Side-chain swaps in a minibinder for Som1

A phenylalanine in a loop near the start of the mitochondrial export protein Som1 offered a binder two things at once: an aromatic ring to lean against and a backbone to pair with. This Som1, from the leotiomyceta fungi, was the target for a 66-residue minibinder.

Target sequence: MAPLTAAFPPSKLEEQIQYLPNGRRRKQPVNLKECELKELVQYKCDLDGPKEDPKSKVQCEPILRLFRKCANGLTVETTSWEAESC

Starting binder: EKIYYILDKELFEDLAKTAEIEGLFLNMDDGYFYRVMARKIGNKMEFIVFDENGEEINRFYWILID

Structure prediction before any mutation:
Amino acid sequence: MAPLTAAFPPSKLEEQIQYLPNGRRRKQPVNLKECELKELVQYKCDLDGPKEDPKSKVQCEPILRLFRKCANGLTVETTSWEAESC
Amino acid sequence: EKIYYILDKELFEDLAKTAEIEGLFLNMDDGYFYRVMARKIGNKMEFIVFDENGEEINRFYWILID
């Protein structure tokens, strides 16, 4: 049984997704290659200055995220995992 | 204060539905992955980040632009 952690690095992704929130290993192993690939485009926006200041400017940058949606309902962000196959 | 926007309604709703059941693993801005639970609140998806003891340590939102 691997210990639960609040945060883990990308190198631990394939190991950590095999465990339930209670720390028990899933009965059905998750294989990310078998899950459906989804693409999500976000905009990350920040206000450069106080909200009440008319000189404040909204600055946005696009973010591409990749997800794998698995048959058991699990969704995993795989942006870094997919890139490592290149 | 950073605000995240999503432009794809179909993907937004699909993600909220699956994350409500099994949760979600997200790679956050600090470079680490977190286990989160999510739910749809109007045009927002609310994410709740949990620690190893099951306690909430962070909460944030993604906003749908439809």
């Amino acid at each position: 049984m691997a210990p639960l952690t609040a945060a883990f690095p990308p190198s631990k992704l394939e190991e950590q997704i095999q465990y339930l929130p209670n720390g028990r290993r899933r009965k059905q192993p998750v294989n990310l290659k078998e899950c459906e690939l989804k693409e999500l485009v976000q905009y990350k926006c920040d206000l450069d200055g106080p909200k009440e200041d008319p000189k404040s400017k909204v600055q946005c940058e696009p973010i591409l995220r990749l997800f794998r949606k698995c048959a058991n309902g699990l969704t995993v962000e795989t942006t870094s995992w997919e890139a490592e196959s290149c | 204060e950073k605000i995240y926007y999503i432009l794809d309604k179909e993907l937004f709703e699909d993600l909220a539905k699956t994350a409500e059941i099994e949760g979600l693993f997200l790679n956050m801005d600090d470079g680490y992955f977190y286990r989160v639970m999510a739910r749809k609140i109007g045009n927002k998806m609310e994410f709740i980040v949990f620690d190893e003891n099951g306690e909430e340590i962070n909460r944030f939102y993604w906003i749908l632009i439809d």

Every structure and binding outcome here was predicted by computer, and none was measured. In the starting model, the binder's third strand paired with that phenylalanine, Som1's Phe8, while its first and second strands ran alongside Som1's Tyr43 and Glu77. Each mutant was made from the running best, initially the starting binder.

Mutant 1. Glutamate went in place of Leu26, which touched Som1's Phe67, and tryptophan in place of Phe33, which touched Som1's Phe8, Pro10, Leu13 and Glu77. The modelled complex appeared less stable than the running best. Trp33 kept those contacts, while Glu26 traded Phe67 for a salt bridge to Som1's Arg65. It also sat near Som1's Glu77, where like charges may have repelled.

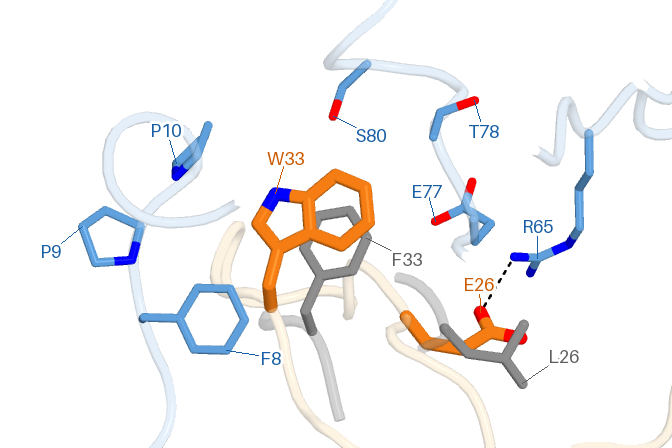
Glu26 and Trp33 (orange) replace leucine and phenylalanine (gray) near Som1's Phe8, Arg65 and Glu77 (blue). Dashes in these pictures mark polar contacts in a single prediction; the text goes by what most predictions agree on, which may be fewer bonds.

Mutant 2. Valine went in place of Leu7, a loop residue against Som1's Tyr43, and asparagine in place of Phe33, beside Som1's Phe8. The pair produced tighter predicted binding and became the running best. Both side chains touched less, but Asn33 kept the backbone bond to Phe8, and binder Thr18 gained hydrogen bonds to Som1's Gly73 and Thr75. The binder's helix may have settled more comfortably.

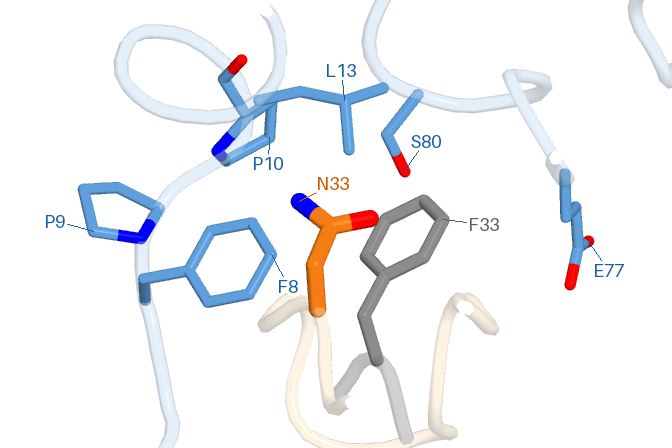
Asparagine in place of Phe33, with Som1's Phe8, Pro10 and Leu13.

Mutant 3. On the third strand, leucine went in place of Tyr32, which lay along Som1's Ala7, Phe8 and Pro9, and valine in place of Asn33, Phe8's partner. This variant was predicted to bind far worse. Local contacts survived, but the binder shifted and its Asp14 exchanged a salt bridge with Som1's Lys69 for one with Lys38. That shift may have been the cost.

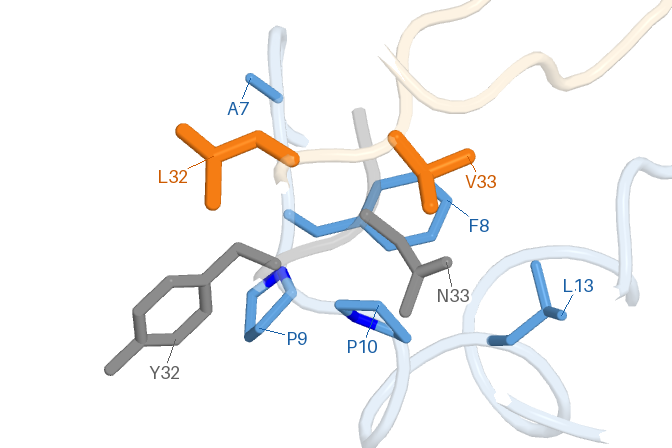
Leu32 and Val33 swapped in beside Som1's Ala7, Phe8 and Pro9.

Mutant 4. Tyrosine went in place of Leu11, a helix residue against Som1's Lys38 and Leu40, and methionine in place of Gly54, a loop residue with no lasting target contact. For predicted binding, the swaps were harmful. Tyr11 met Som1's Glu39 and Leu40, and binder Thr18 lost both hydrogen bonds, suggesting that the larger ring nudged the helix.

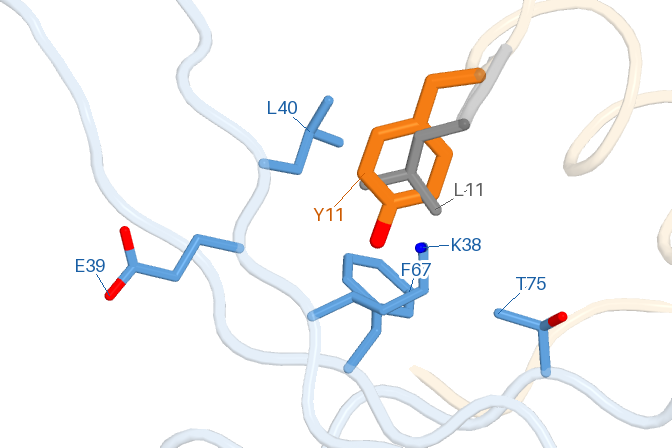
Tyrosine in place of Leu11, with Som1's Lys38, Glu39 and Leu40.

Mutant 5. Glutamine went in place of Ile6, on the first strand against Som1's Leu40 and Gln42, and valine in place of Leu15, on the helix against Som1's Phe67 and Thr75. The modelled complex appeared more stable, and both swaps were carried forward. Gln6 kept its neighbours and added a hydrogen bond to Gln42, while Val15 still reached Phe67. Pairing two amides plausibly helped, though neither swap was tested alone.

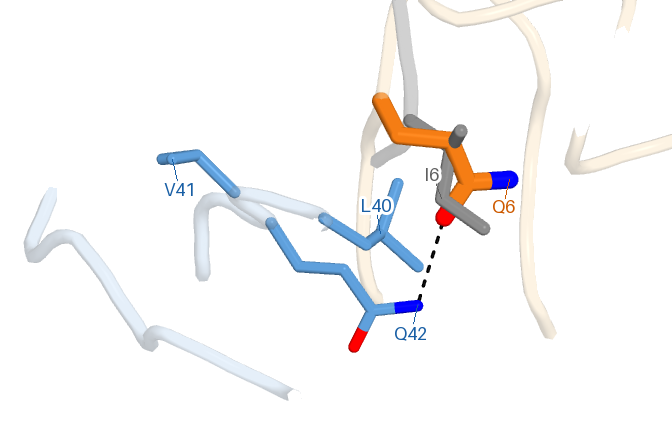
Glutamine in place of Ile6, with Som1's Leu40, Val41 and Gln42.

Mutant 6. Arginine went in place of Tyr5, which paired with Som1's Tyr43 and touched its Cys45, and glycine in place of Leu26, which rested on Som1's Phe67 and Glu77. Together they produced much looser predicted binding. Both positions nearly let go, and binder Gln6 lost its hydrogen bond. Two strands had probably been weakened at once.

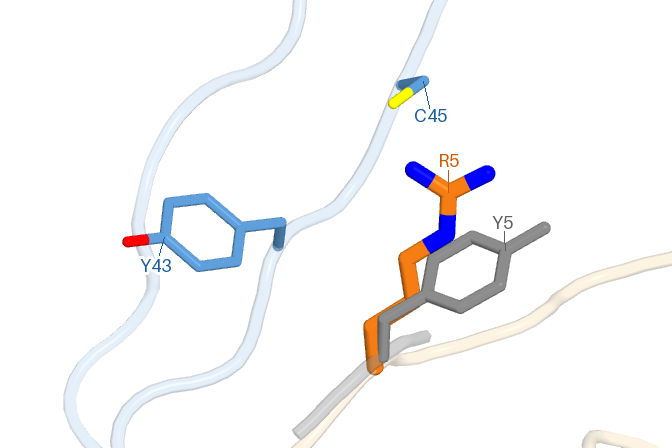
Arginine in place of Tyr5, with Som1's Tyr43 and Cys45.

Mutant 7. Lysine went in place of Asn27, which hydrogen-bonded from the second strand to Som1's Glu77, Thr79 and Ser80, and phenylalanine in place of Asn33, beside Som1's Phe8. The variant was expected to bind far worse. Phe33 reached Som1's Pro10 and Leu13 again, but Lys27 held only Ser80. A long, flexible lysine apparently could not reproduce the short amide's network.

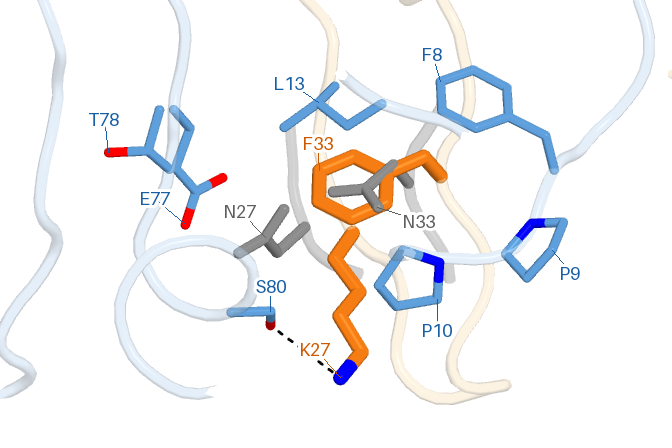
Lys27 and Phe33 swapped in near Som1's Phe8, Glu77 and Ser80.

Mutant 8. Leucine went in place of Glu22, a helix residue that touched Som1's Pro21 and formed a salt bridge with its Arg26, and valine in place of Phe50, whose fifth-strand backbone bonded to Som1's Thr5. For computed binding, this was very harmful. Both replacements merely grazed the target. Leucine cannot pair with a charge, so the missing salt bridge was a likely contributor.

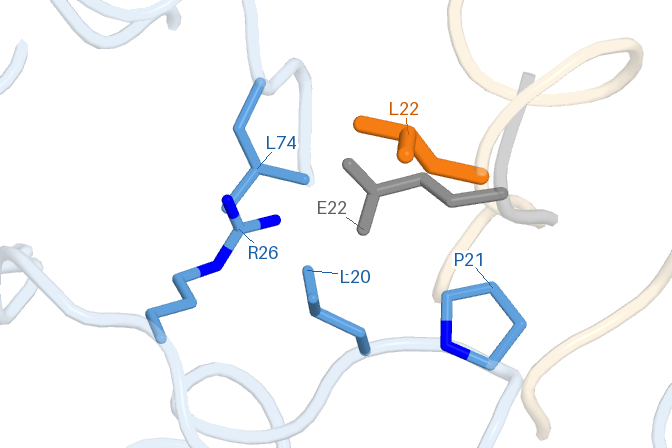
Leucine in place of Glu22, with Som1's Pro21 and Arg26.

Mutant 9. Valine went in place of Arg35, which reached from the third strand to Som1's Thr5, Tyr19 and Pro21, and tyrosine in place of Asp51, a loop residue that only brushed Thr5. The modelled complex appeared far less stable. Neither newcomer made firm contact, and valine was presumably too short to replace arginine's hydrogen bond to the Tyr19 backbone.

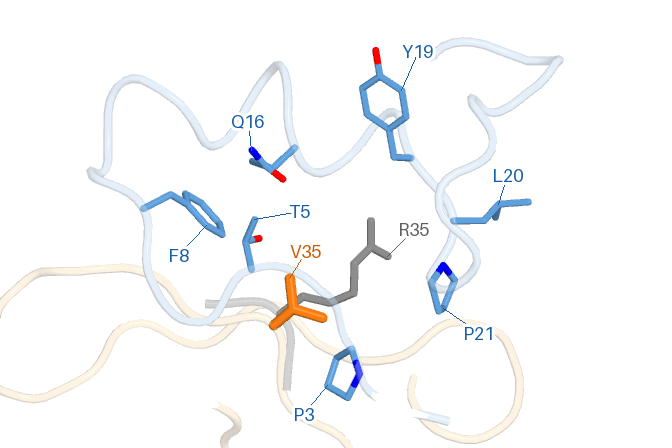
Valine in place of Arg35, with Som1's Thr5, Tyr19 and Pro21.

Mutant 10. Methionine went in place of Asn27, the partner of Som1's Glu77, Thr79 and Ser80, and phenylalanine in place of Asn33, against Som1's Phe8. The swaps produced looser predicted binding. Met27 bonded through its backbone to Som1's Arg65 and Glu77, but the hydrogen bonds to Thr79 and Ser80 vanished, and binder Trp62 left Som1's Arg65 and Phe67. Losing the amide again seemed costly.

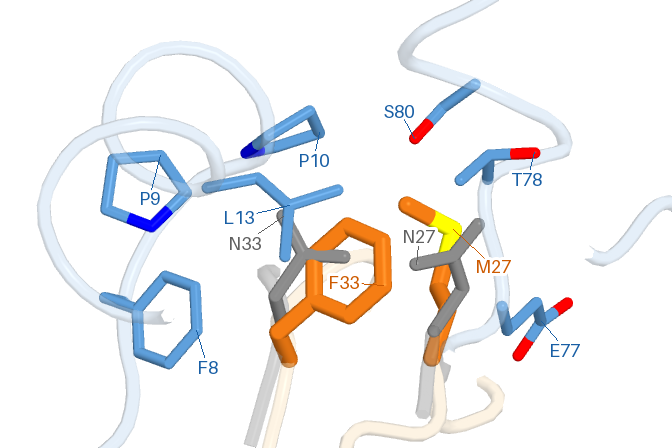
Met27 and Phe33 swapped in near Som1's Phe8, Glu77 and Ser80.

Mutant 11. Phenylalanine went in place of Tyr4, on the first strand against Som1's Gln42, Lys44 and Ile63, and leucine in place of Glu52, a loop residue skimming Som1's Thr5. The variant was predicted to bind worse. Phe4 kept the same neighbours and Leu52 settled on Som1's Ala6, so the contacts did not explain the decline.

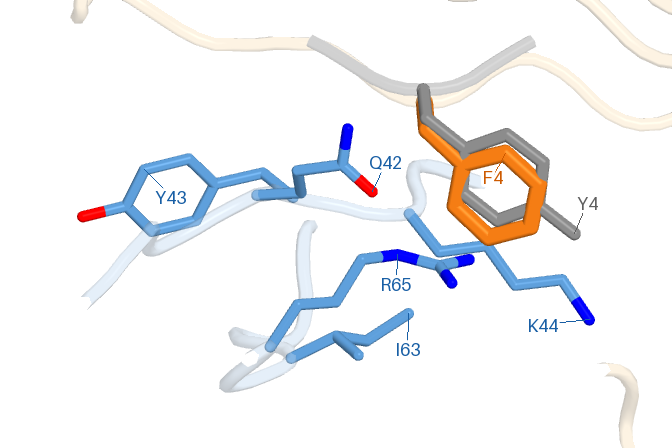
Phenylalanine in place of Tyr4, with Som1's Gln42, Lys44 and Ile63.

Mutant 12. Leucine went in place of Ile3, which scarcely met Som1's Tyr43 and Lys44, and tyrosine in place of Gln6, which engaged Som1's Leu40 and Gln42. For predicted binding, these first-strand swaps were very harmful. Leu3 leaned on Lys44, while Tyr6 moved to Tyr43 and Som1's Cys45, hinting that the strand pairing had slipped.

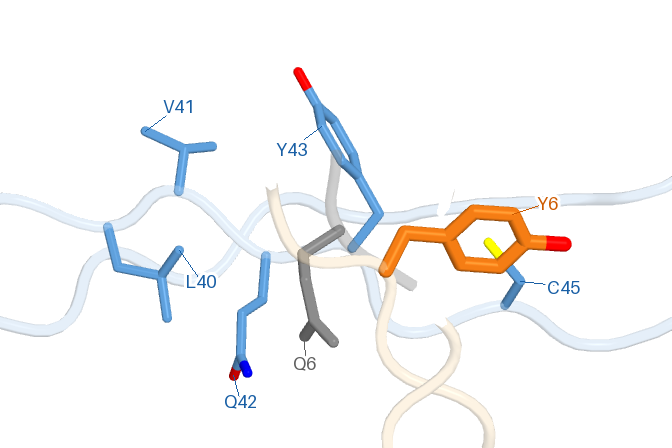
Tyrosine in place of Gln6, with Som1's Gln42, Tyr43 and Cys45.

Mutant 13. Tryptophan went in place of Ile3, loosely beside Som1's Tyr43 and Lys44, and glycine in place of Phe50, bonded to Som1's Thr5. The modelled complex appeared less stable. Trp3 found little to hold, although Gly50 paired with the backbone of Som1's Pro3 and Thr5. The contacts gave no clear reason, but glycine often destabilizes a strand.

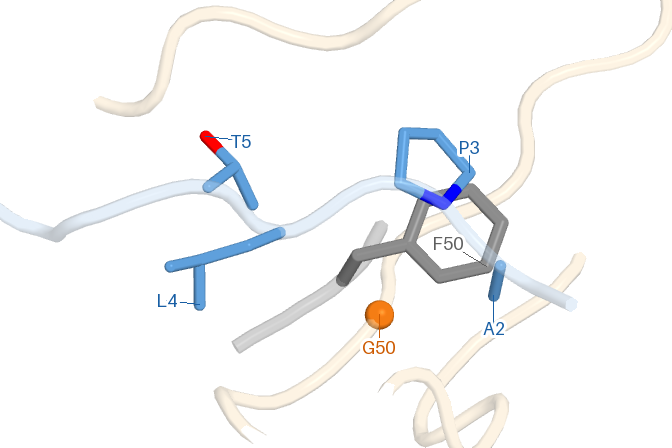
Glycine in place of Phe50, with Som1's Pro3 and Thr5.

Mutant 14. Leucine went in place of Tyr32, then resting on Som1's Ala7 and Phe8, and phenylalanine in place of Asn33, also against Phe8. They produced looser predicted binding. Both gained neighbours, yet binder Leu26 lost Som1's Glu77 and binder Asn27 lost its bond to Som1's Thr79. Repacking the third strand may have disturbed the second.

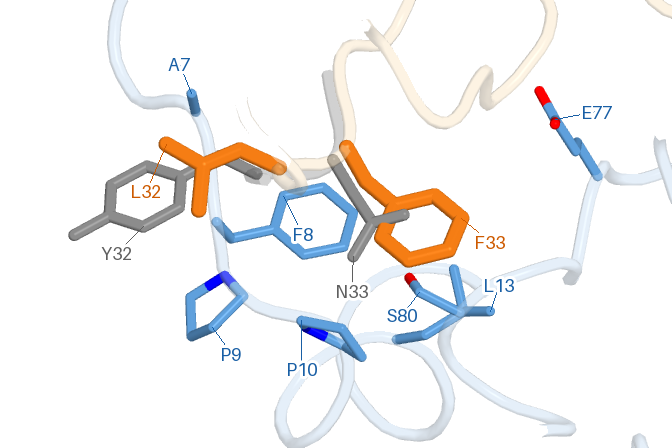
Leu32 and Phe33 swapped in beside Som1's Ala7, Phe8 and Pro10.

Mutant 15. Arginine went in place of Gln6, the partner of Som1's Leu40 and Gln42, and valine in place of Leu26, against Som1's Phe67 and Glu77. The variant was expected to bind far worse. Val26 hardly reached the target, Arg6 paired with Som1's Val41, and binder Tyr4 lost its usual neighbours. The first strand seemed to have slid out of register.

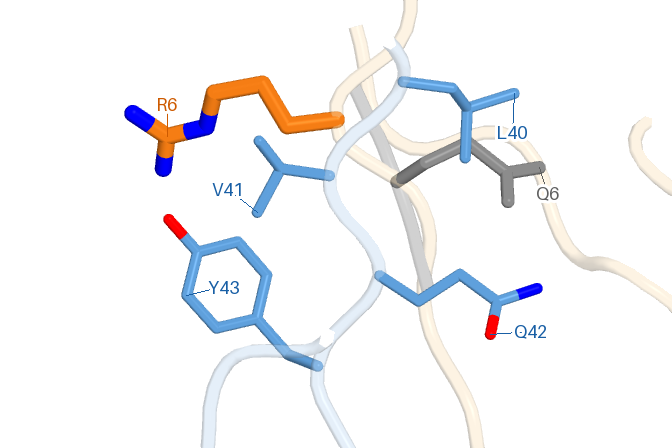
Arginine in place of Gln6, with Som1's Val41, Gln42 and Tyr43.

Mutant 16. Lysine went in place of Tyr34, on the third strand against Som1's Ala7, and phenylalanine in place of Trp62, which spanned Som1's Leu40, Gln42, Arg65 and Phe67 from the sixth strand. For computed binding, this was very harmful. Lys34 bonded to Som1's Thr5, Phe62 made only glancing contact, and the first strand's contacts shifted. The smaller ring probably left tryptophan's patch unfilled.

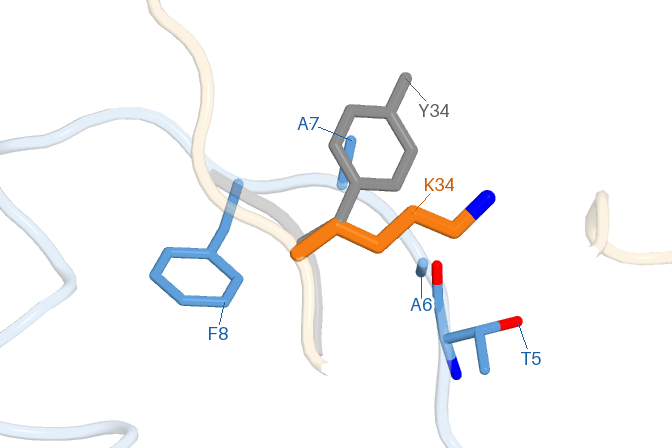
Lysine in place of Tyr34, with Som1's Thr5 and Ala7.

Mutant 17. Leucine went in place of Val7, which had no lasting target contact, and valine in place of Asn33, paired with Som1's Phe8. The modelled complex appeared more stable and became the running best. Leu7 made no steady contact either, while Val33 kept the backbone bond and added Som1's Pro10. Valine suits strands and may have fitted this nonpolar patch, though it also featured in the much poorer mutant 3, where Tyr32 was replaced.

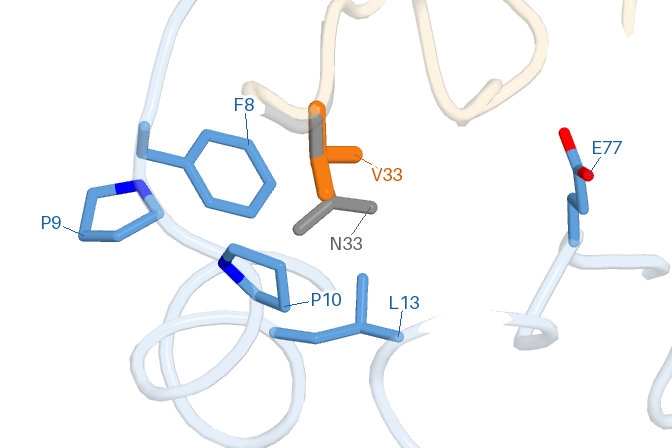
Valine in place of Asn33, with Som1's Phe8 and Pro10.

Mutant 17 was the best overall, with far better predicted binding than the start. It carried glutamine in place of Ile6, valine in place of Leu15 and valine in place of Phe33, with Leu7 restored.

Final binder: EKIYYQLDKELFEDVAKTAEIEGLFLNMDDGYVYRVMARKIGNKMEFIVFDENGEEINRFYWILID

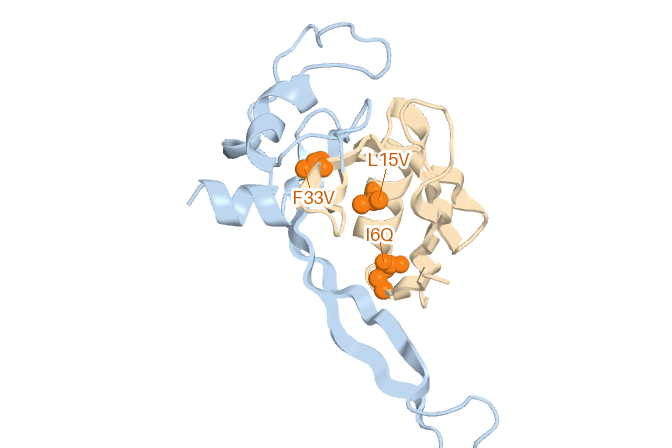
The final complex, with Som1 pale blue, the binder pale orange and side chains that differ from the start as orange spheres.

The predictions favored a binder anchored by backbone pairing, from its Tyr5, Phe25 and Val33 to Som1's Tyr43, Glu77 and Phe8, respectively. Around those anchors they favored amides at binder positions 6 and 27, an acid at 22 facing Som1's Arg26, and a long hydrogen-bond donor at 35. The binder's Asp14 and Thr18 tied down its helix. Packing came from aromatics at 4, 5, 25, 32, 34 and 62, leucines at 11 and 26, and compact valines at 15 and 33.

Because the swaps came in pairs, each preference remained an inference. The predictions argued against large rings at binder position 33, tyrosine or arginine at 6, an acid or a smaller residue at 26, and trading away the polar contacts of 22, 27 and 35. They generally favored keeping the strands aligned and the hydrogen bonds intact over simply touching more of Som1.